# Mutating a nanobody against a histidine-containing phosphotransfer protein

The target was a histidine-containing phosphotransfer protein from a flowering plant (Pentapetalae), possibly one domain of it. The site was an almost entirely helical surface, with a hydrophobic patch bordered by acidic side chains, glutamines and serines.

Target sequence: MNSNQLQHQVLYMRRSLFDQGYLDSEQLIQLEDLQDDANPNFVEEVVSLFYSDSARLIQNIEQTLSNRPVDFSRLDDILHQFKGSCSSIGAKKVKDACSQFREYCNAGNAEGCSRSFQLIKQEYETLRRRLESYFQMVKQAKAA

Starting nanobody: EVQLVESGGGLVQAGGSLRLSCVASGITIGDSNFAWYRQPPGNERDWVATILIRLTFDADSVKGRFTVSRDNAKNTLYLQMNSLEPEDTATYYCWDVKRKIWGQGTLVTVSS

Predicted complex (target, then binder):
Amino acid sequence: MNSNQLQHQVLYMRRSLFDQGYLDSEQLIQLEDLQDDANPNFVEEVVSLFYSDSARLIQNIEQTLSNRPVDFSRLDDILHQFKGSCSSIGAKKVKDACSQFREYCNAGNAEGCSRSFQLIKQEYETLRRRLESYFQMVKQAKAA
Amino acid sequence: EVQLVESGGGLVQAGGSLRLSCVASGITIGDSNFAWYRQPPGNERDWVATILIRLTFDADSVKGRFTVSRDNAKNTLYLQMNSLEPEDTATYYCWDVKRKIWGQGTLVTVSS
């Protein structure tokens, strides 16, 4: 695939992420505006930090949900942090799932929290796979 | 109508610390992305640090020494600068990423 074909693939994948609701375009554009020749990997570095922050927060949610009684106040705090991390990269679907989860948390509904946690893990993993594919294509397009 | 006003600059000895503030008016800072830049005398503006909604990032030249934060109740951004070096001498600016608005700047001078 030549450089023009790779660049078109990148634009297609990027638009698909927006249209399917995985990324907020306004937020991603702001990240791209911070990337320049002096800081050429900024967006990828932000997304990498998002992966490590998300992994830690997901582990903390799992740990909190495994304890009895469930500490809903702590769970809400972790979910607030995760929602903020999602917002930092524009992770719209996962952010919305955090908001729904917080509703069950605020209601003290442990069963609803457990179902929401399974949904969040699934949505996050889908997002991570889509982003990894996208940034791999971006890297290939830059190298061509 | 939207304004960013930096303060807290001044003269400091090498090894010292300063805390810069950037007070926002006309906007609520909690849902916005901001960055700190600096312009050394006779040079171009350089990126220093970024604060997104939750995530923060620092330039390699300041990593471990500078910390960016926000206080939503005071509508204020902070840049905590520790272990200052003469090379940190610059005018420091905060920048609203979405709106492309700069503050007026605050001068930091680090003496040997």

All structures and outcomes here were computed, and none was tested experimentally. Numbering runs sequentially along each chain, with no antibody scheme.

The starting nanobody used CDR2 for much of its contact, helped by CDR1, CDR3 and framework Trp47. Each variant was made from the best design so far, called the baseline, and compared with it.

## Variant 1: Arg54Gly

In CDR2, Arg54 formed a salt bridge with target Asp53, hydrogen-bonded to Gln81 and lay against Gln81, Gly84 and Ser85, close to the target's like-charged Arg56. The modeled complex suggested that Arg54Gly left binding about the same, and the baseline stayed.

Gly54 kept the backbone hydrogen bond to target Ser88 and added one to the Gly84 backbone, while binder Ile53 lost contact with Ser88. The new bond and relief from charge repulsion may have offset the losses.

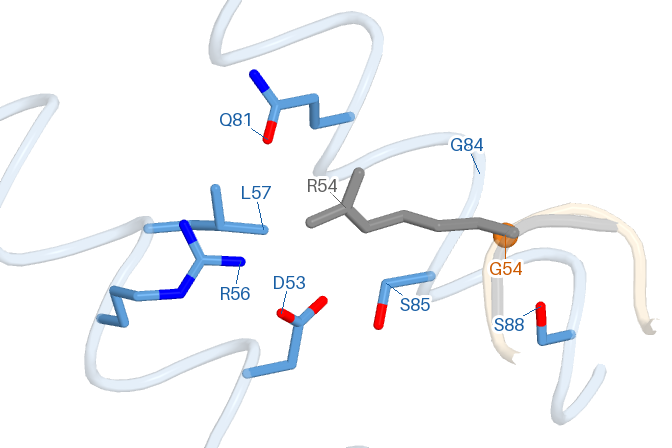
Arg54Gly, with the old side chain in gray, the new residue in orange and target residues, including Asp53, Arg56 and Gly84, in blue. Each close-up shows one of several predicted models, with close polar atoms joined by dashes; the description keeps to bonds found in a majority of the models.

## Variant 2: Thr56Asp

Thr56 in CDR2 only grazed target Leu49. Introduced into this binder, Thr56Asp was a large setback for predicted binding.

Aspartate was just as peripheral. Binder Arg54 gained a hydrogen bond to the target's Gln81 backbone, but binder Ile53 lost its hold on Ser88. The mutation may have altered the loop's shape, and a negative charge probably suited this acidic site poorly.

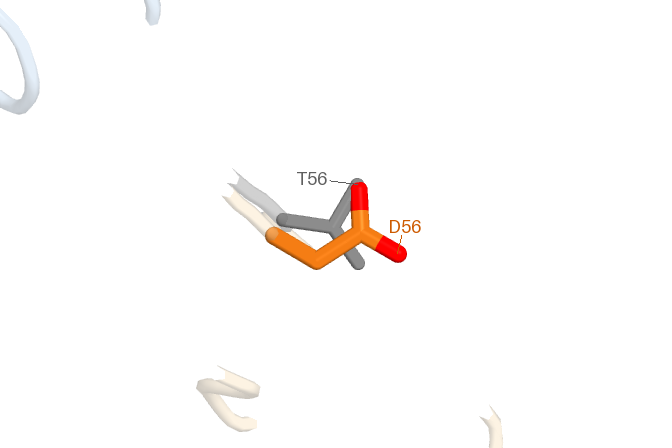
Thr56Asp, with no target residue near enough to be drawn.

## Variant 3: Arg54Leu

Leucine replaced the CDR2 arginine that paired with target Asp53 and bonded to Gln81. The model suggested that Arg54Leu severely hindered recognition of the target.

Leu54 rested against target Gln81 and Gly84 without those polar bonds, and binder Leu55 lost contact with target Phe50 and Asp53. Since glycine had been tolerated, the missing salt bridge alone was an unlikely cause. A branched side chain may have disturbed its neighbor's seating.

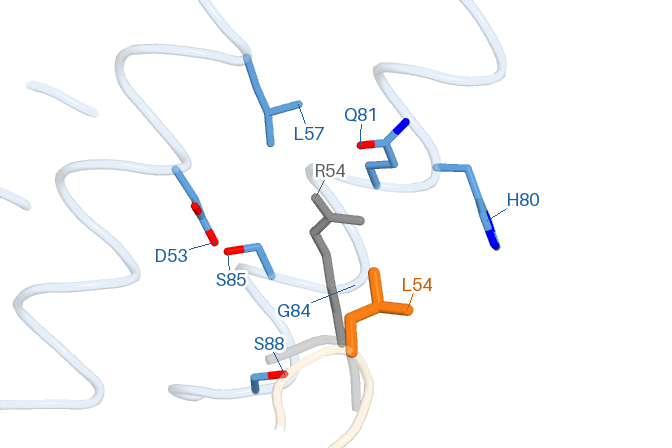
Arg54Leu beside target Asp53, Gln81, Gly84 and Ser85.

## Variant 4: Arg54Asn

The same arginine, which reached past target Gln81 to Asp53, became a short, neutral amide. Arg54Asn rendered the binder less potent at binding in the prediction.

Asn54 hydrogen-bonded to the target's Gln81 backbone and touched Gly84. However, binder Leu55 again came away from target Phe50 and Asp53, and also lost its backbone bond to Ser88. The new polar contact apparently could not pay for that disruption.

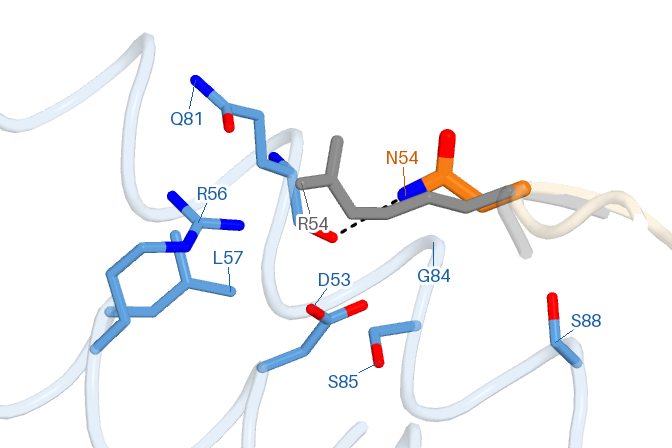
Arg54Asn with target Asp53, Gln81, Gly84 and Ser88.

## Variant 5: Thr50Glu

Thr50 in CDR2 sat against the ring of target Phe42. With Thr50Glu, the binder was predicted to hold the target far less firmly.

No reliable binding arrangement emerged, so there were no new contacts to interpret. A plausible cause was the cost of burying a longer, charged side chain against a hydrophobic surface.

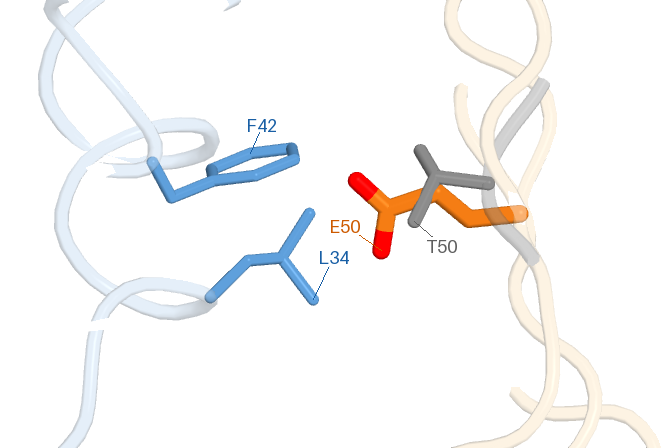
Thr50Glu near target Leu34 and Phe42.

## Variant 6: Thr56Ser

This mutation removed a methyl group from the CDR2 threonine that brushed target Leu49. The modeled complex suggested that Thr56Ser loosened binding relative to the baseline.

The contacts were unchanged and did not explain the result. As both serine and aspartate fell short, threonine's beta branch may have helped shape the loop.

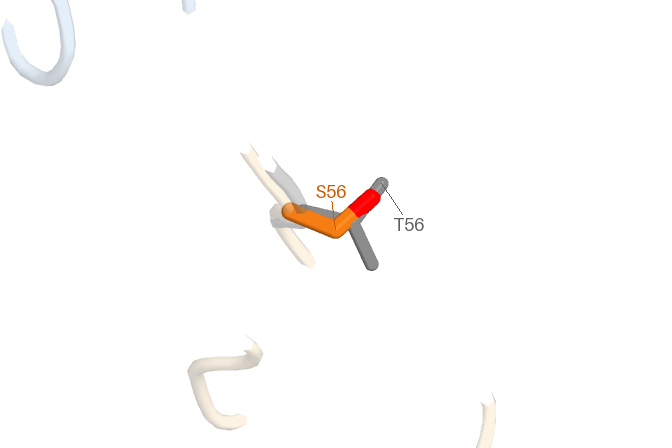
Thr56Ser, with no target residue within drawing distance.

## Variant 7: Asn33Gly

Asn33 in CDR1 hydrogen-bonded to target Gln27 and Gln30. In this binder, Asn33Gly was a major setback for computed binding.

Glycine made no consistent contact, and binder Lys98 also lost its salt bridge to target Glu26. An amide can both donate and accept hydrogen bonds, which probably made asparagine a good partner for these glutamines.

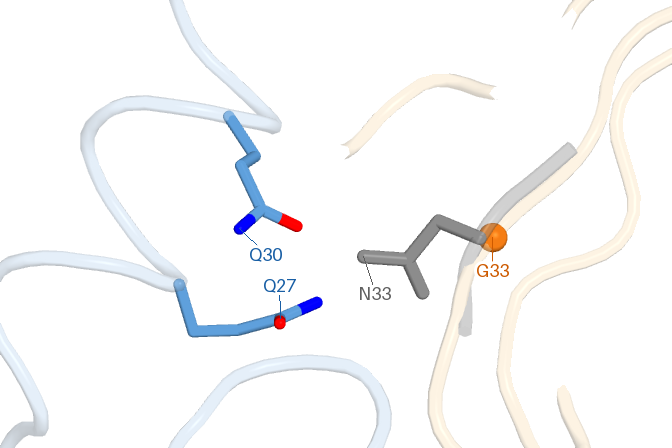
Asn33Gly opposite target Gln27 and Gln30.

## Variant 8: Leu55Trp

Leu55 in CDR2 lay against target Leu49, Phe50, Asp53 and Ser88, with a backbone hydrogen bond to Ser88. The model suggested that Leu55Trp enhanced recognition of the target, and this variant became the baseline.

Tryptophan kept those packing partners and also reached target Val46 and Ser85. Binder Thr50 picked up target Leu34, and binder Arg54 bonded to Ser85. The broad indole probably filled this hydrophobic area more completely, outweighing the loss of both position 55's backbone bond and binder Ile53's contacts with Ser88.

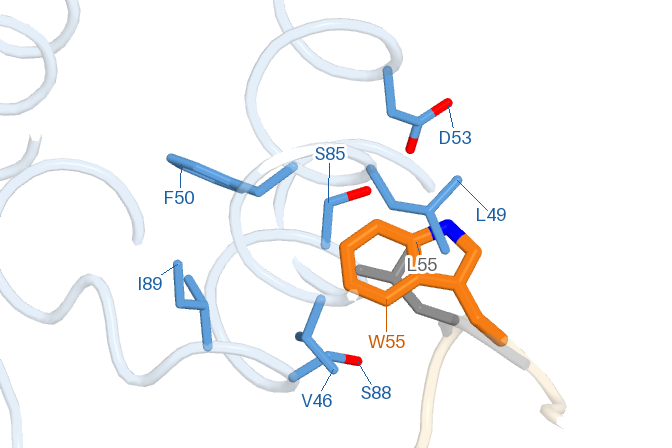
Leu55Trp among target Val46, Leu49, Phe50, Asp53, Ser85 and Ser88.

## Variant 9: Phe57Leu

Phe57 in CDR2 contacted target Phe42, Glu45, Val46 and Leu49. Phe57Leu made the nanobody a more potent binder in the prediction, and it was carried forward with Leu55Trp.

Leucine kept the hydrophobic partners and dropped target Glu45. Binder Trp47 gained contact with target Phe42, while binder Thr50 left target Leu34. A smaller side chain may have settled more easily alongside the new tryptophan.

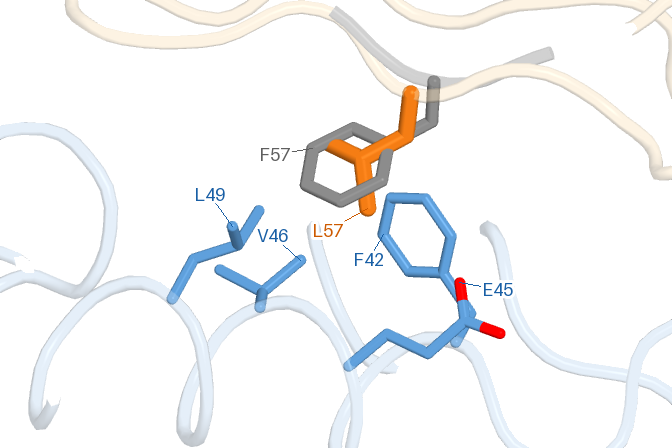
Phe57Leu with target Phe42, Glu45, Val46 and Leu49.

## Variant 10: Arg54Gly

In the baseline carrying Trp55 and Leu57, binder Arg54 paired with target Asp53 and hydrogen-bonded to Gln81 and Ser85. With Arg54Gly, this binder was predicted to hold the target less firmly.

Gly54 retained only the backbone bond to target Ser88, without the Gly84 bond seen earlier. Binder Trp55 gained a hydrogen bond to target Asp53, but binder Leu57 lost target Leu49. A formerly neutral mutation thus became costly, perhaps because the altered loop no longer allowed the same backbone compensation.

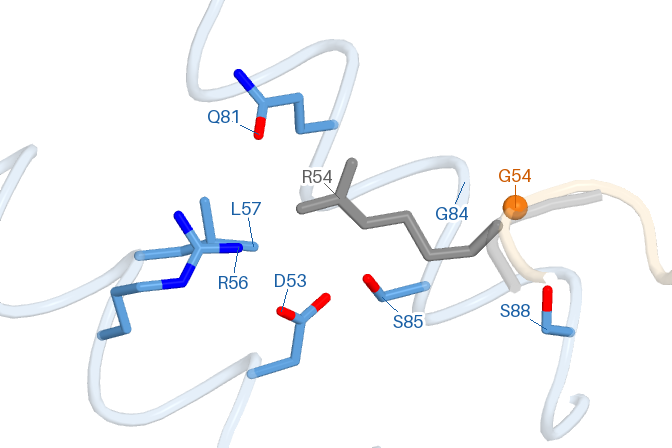
Arg54Gly near target Asp53, Gln81, Gly84, Ser85 and Ser88.

## Variant 11: Lys98Arg

Lys98 in CDR3 formed a salt bridge with target Glu26 and leaned on Gln30. The modeled complex suggested that Lys98Arg made little difference to binding, so lysine stayed.

Arginine reproduced both interactions. Either long, positive side chain seemed able to serve this acidic edge.

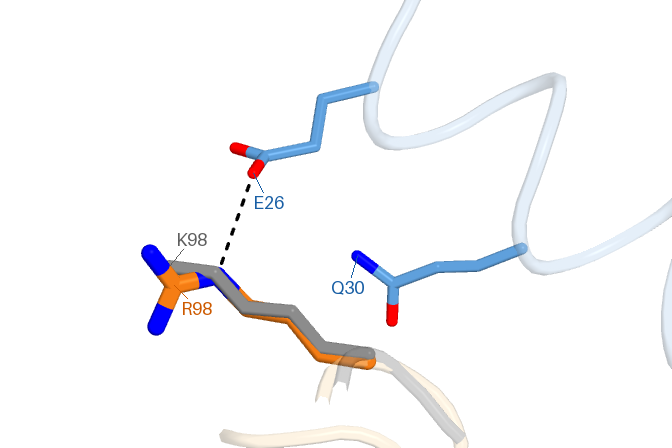
Lys98Arg beside target Glu26 and Gln30.

## Variant 12: Arg54Met

Flexible, uncharged methionine replaced the CDR2 arginine that bonded to target Asp53, Gln81 and Ser85. Introduced into the baseline, Arg54Met was a setback for predicted binding.

Methionine still lay along target Gln81, Gly84 and Ser85, and binder Trp55 gained a hydrogen bond to target Asp53. Covering this polar surface with a long side chain that did not replace arginine's bonds was probably a poor trade.

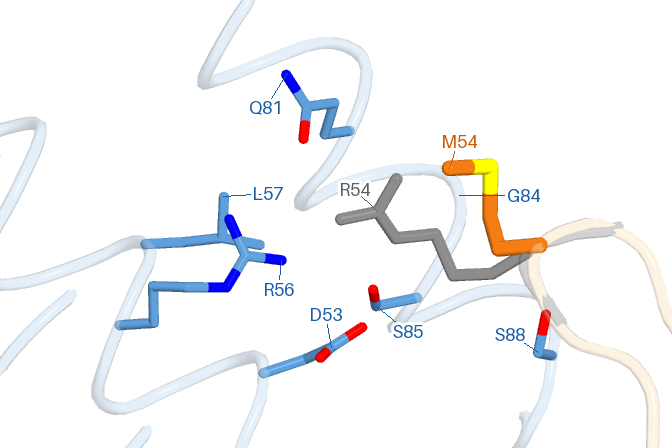
Arg54Met with target Asp53, Gln81, Gly84 and Ser85.

## Variant 13: Ala35Tyr

Ala35 in CDR1 made only glancing contact with target Leu34. The model suggested that Ala35Tyr greatly hindered recognition.

Tyrosine pressed against target Leu34 and hydrogen-bonded to the Gln30 backbone. Meanwhile, binder Asn33 lost its bond to Gln30, and binder Leu52 and Trp95 lost target Leu31 and Leu34, respectively. The ring probably acted as a wedge, making its own contacts at its neighbors' expense.

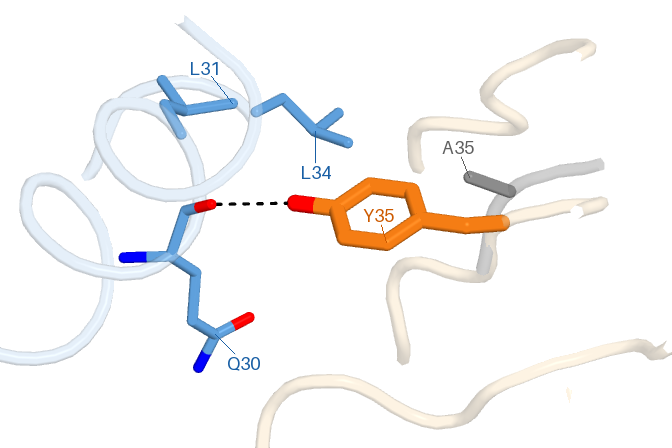
Ala35Tyr facing target Gln30, Leu31 and Leu34.

## Variant 14: Leu52Phe

Leu52 in CDR2 sat among target Leu31, Val46 and Ser88. Leu52Phe rendered the binder far less potent at binding in the model.

Phenylalanine kept those contacts and added target Phe42. However, binder Asn33 lost its bonds to target Gln27 and Gln30, and binder Ile53 left target Ser87. The ring was likely too large for the space, holding nearby residues away from the target.

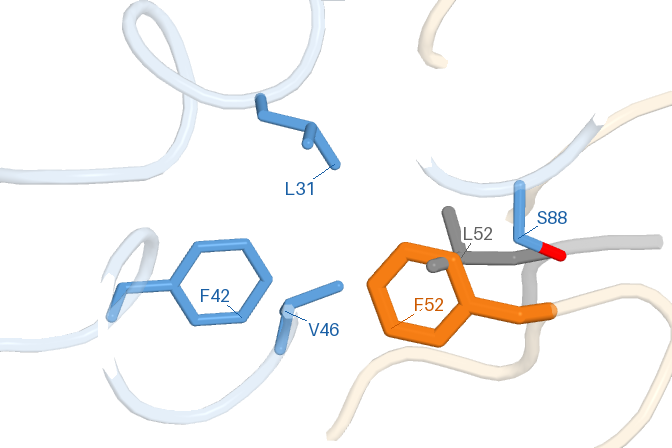
Leu52Phe among target Leu31, Phe42, Val46 and Ser88.

## Variant 15: Ala35Glu

The small CDR1 alanine that skimmed target Leu34 became glutamate. With Ala35Glu, the binder was expected to hold the target much less firmly.

The complex could not be modeled with confidence. Together with the tyrosine result, this suggested limited room at position 35, with a charge beside the target's leucine as a possible further penalty.

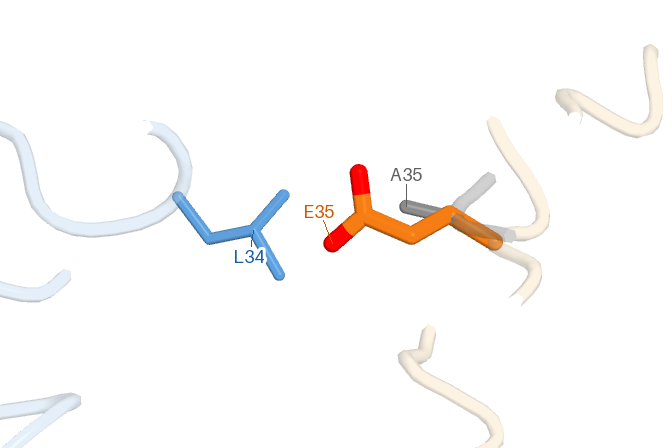
Ala35Glu next to target Leu34.

## Variant 16: Ile53Pro

Binder Ile53 in CDR2 touched target Gly84 and Ser87. The modeled complex suggested that Ile53Pro tightened binding, and it joined Leu55Trp and Phe57Leu in the baseline.

Proline lay against target Ser87 and Ser88. Its compact ring may have suited these small residues while restricting the loop to a shape favorable for binding, although the contacts alone could not establish that.

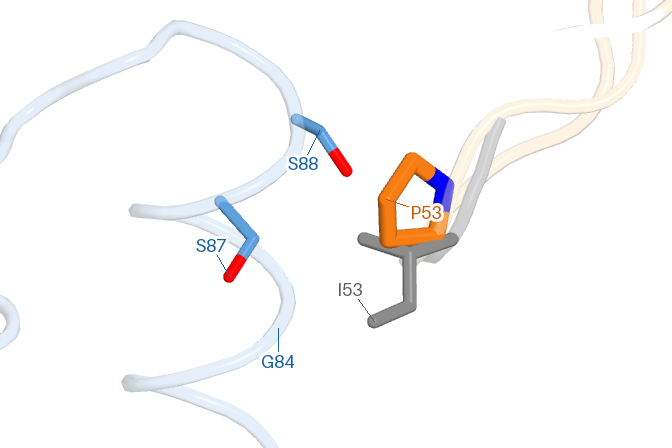
Ile53Pro with target Gly84, Ser87 and Ser88.

## Variant 17: Arg54Ala

Now following a proline, binder Arg54 still bonded to target Asp53, Gln81 and Ser85. Introduced here, Arg54Ala was a roughly neutral change for predicted binding, and arginine was retained.

Alanine touched target Gly84 and Ser85 and kept the backbone bond to Ser88, while binder Trp95 lost target Asp33. A methyl group may have fitted closely against the helix while avoiding repulsion from target Arg56, balancing the lost polar bonds.

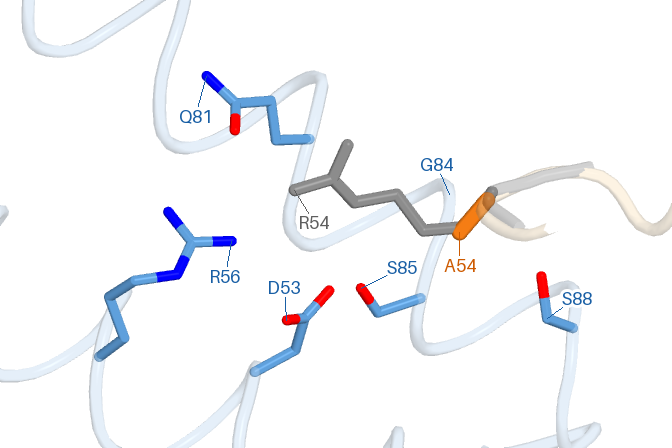
Arg54Ala near target Asp53, Arg56, Gly84, Ser85 and Ser88.

## Variant 18: Arg54Leu

In the same baseline, leucine replaced the arginine linking CDR2 to target Asp53, Gln81 and Ser85. The model suggested that Arg54Leu hindered recognition, so it was not kept.

Leucine touched target Gly84 and Ser85 and kept the Ser88 backbone bond, and binder Trp95 again lost target Asp33. These contacts matched alanine's and did not explain the difference. Extra nonpolar bulk on a polar surface was a possible cause.

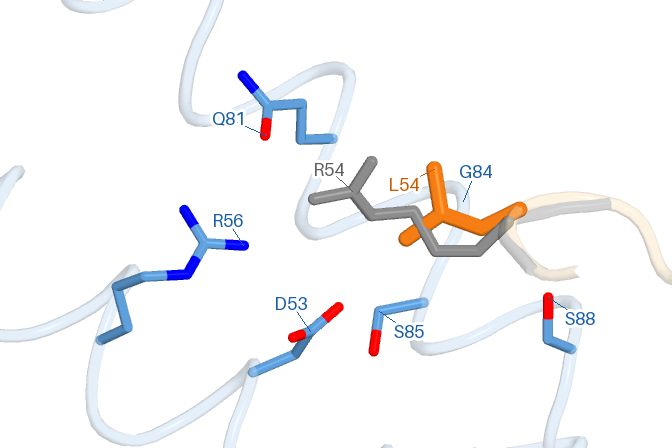
Arg54Leu beside target Asp53, Gln81, Gly84, Ser85 and Ser88.

## The final design: Ile53Pro, Leu55Trp and Phe57Leu

The best design carried these three CDR2 mutations. Its predicted binding was far better than that of the starting nanobody, and its interface was modeled with confidence.

Final sequence: EVQLVESGGGLVQAGGSLRLSCVASGITIGDSNFAWYRQPPGNERDWVATILPRWTLDADSVKGRFTVSRDNAKNTLYLQMNSLEPEDTATYYCWDVKRKIWGQGTLVTVSS

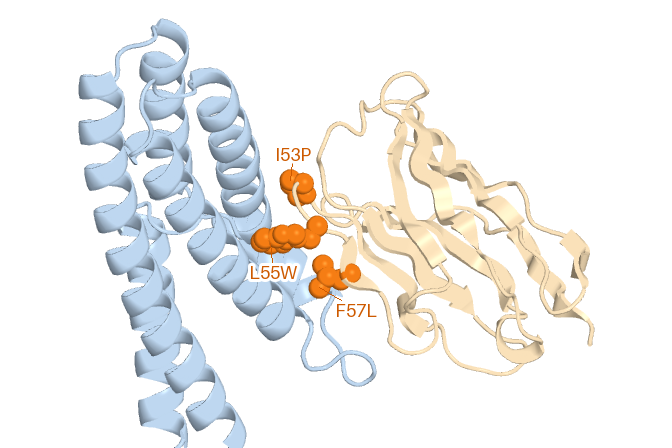
The whole final complex, with the target in pale blue, the binder in pale orange and the side chains of binder Pro53, Trp55 and Leu57 as orange spheres.

## What this target wants from a binder

The predictions favored a carefully sized hydrophobic CDR2. That meant tryptophan at binder position 55 over target Val46, Leu49 and Phe50, leucine in preference to phenylalanine at 52 and 57, and proline at 53 against target Ser87 and Ser88. Binder Trp47 and Thr50 covered target Phe42, and threonine was preferred at 56 despite making little contact.

Around that core, they favored binder Asn33 bonding to target Gln27 and Gln30, and accepted lysine or arginine at 98. Binder Trp95 and Val97 covered target Leu34, and binder Lys100 paired with target Asp33, though none of these was varied. Nothing tried at binder position 54 surpassed arginine: alanine matched it in the final background, and glycine did so only in the starting one.

The predictions argued against leucine, methionine or asparagine at binder position 54, acidic residues at 35, 50 or 56, and removal of the amide at 33. They also disfavored aromatic bulk at 35 or 52, where added contacts came at the cost of existing ones.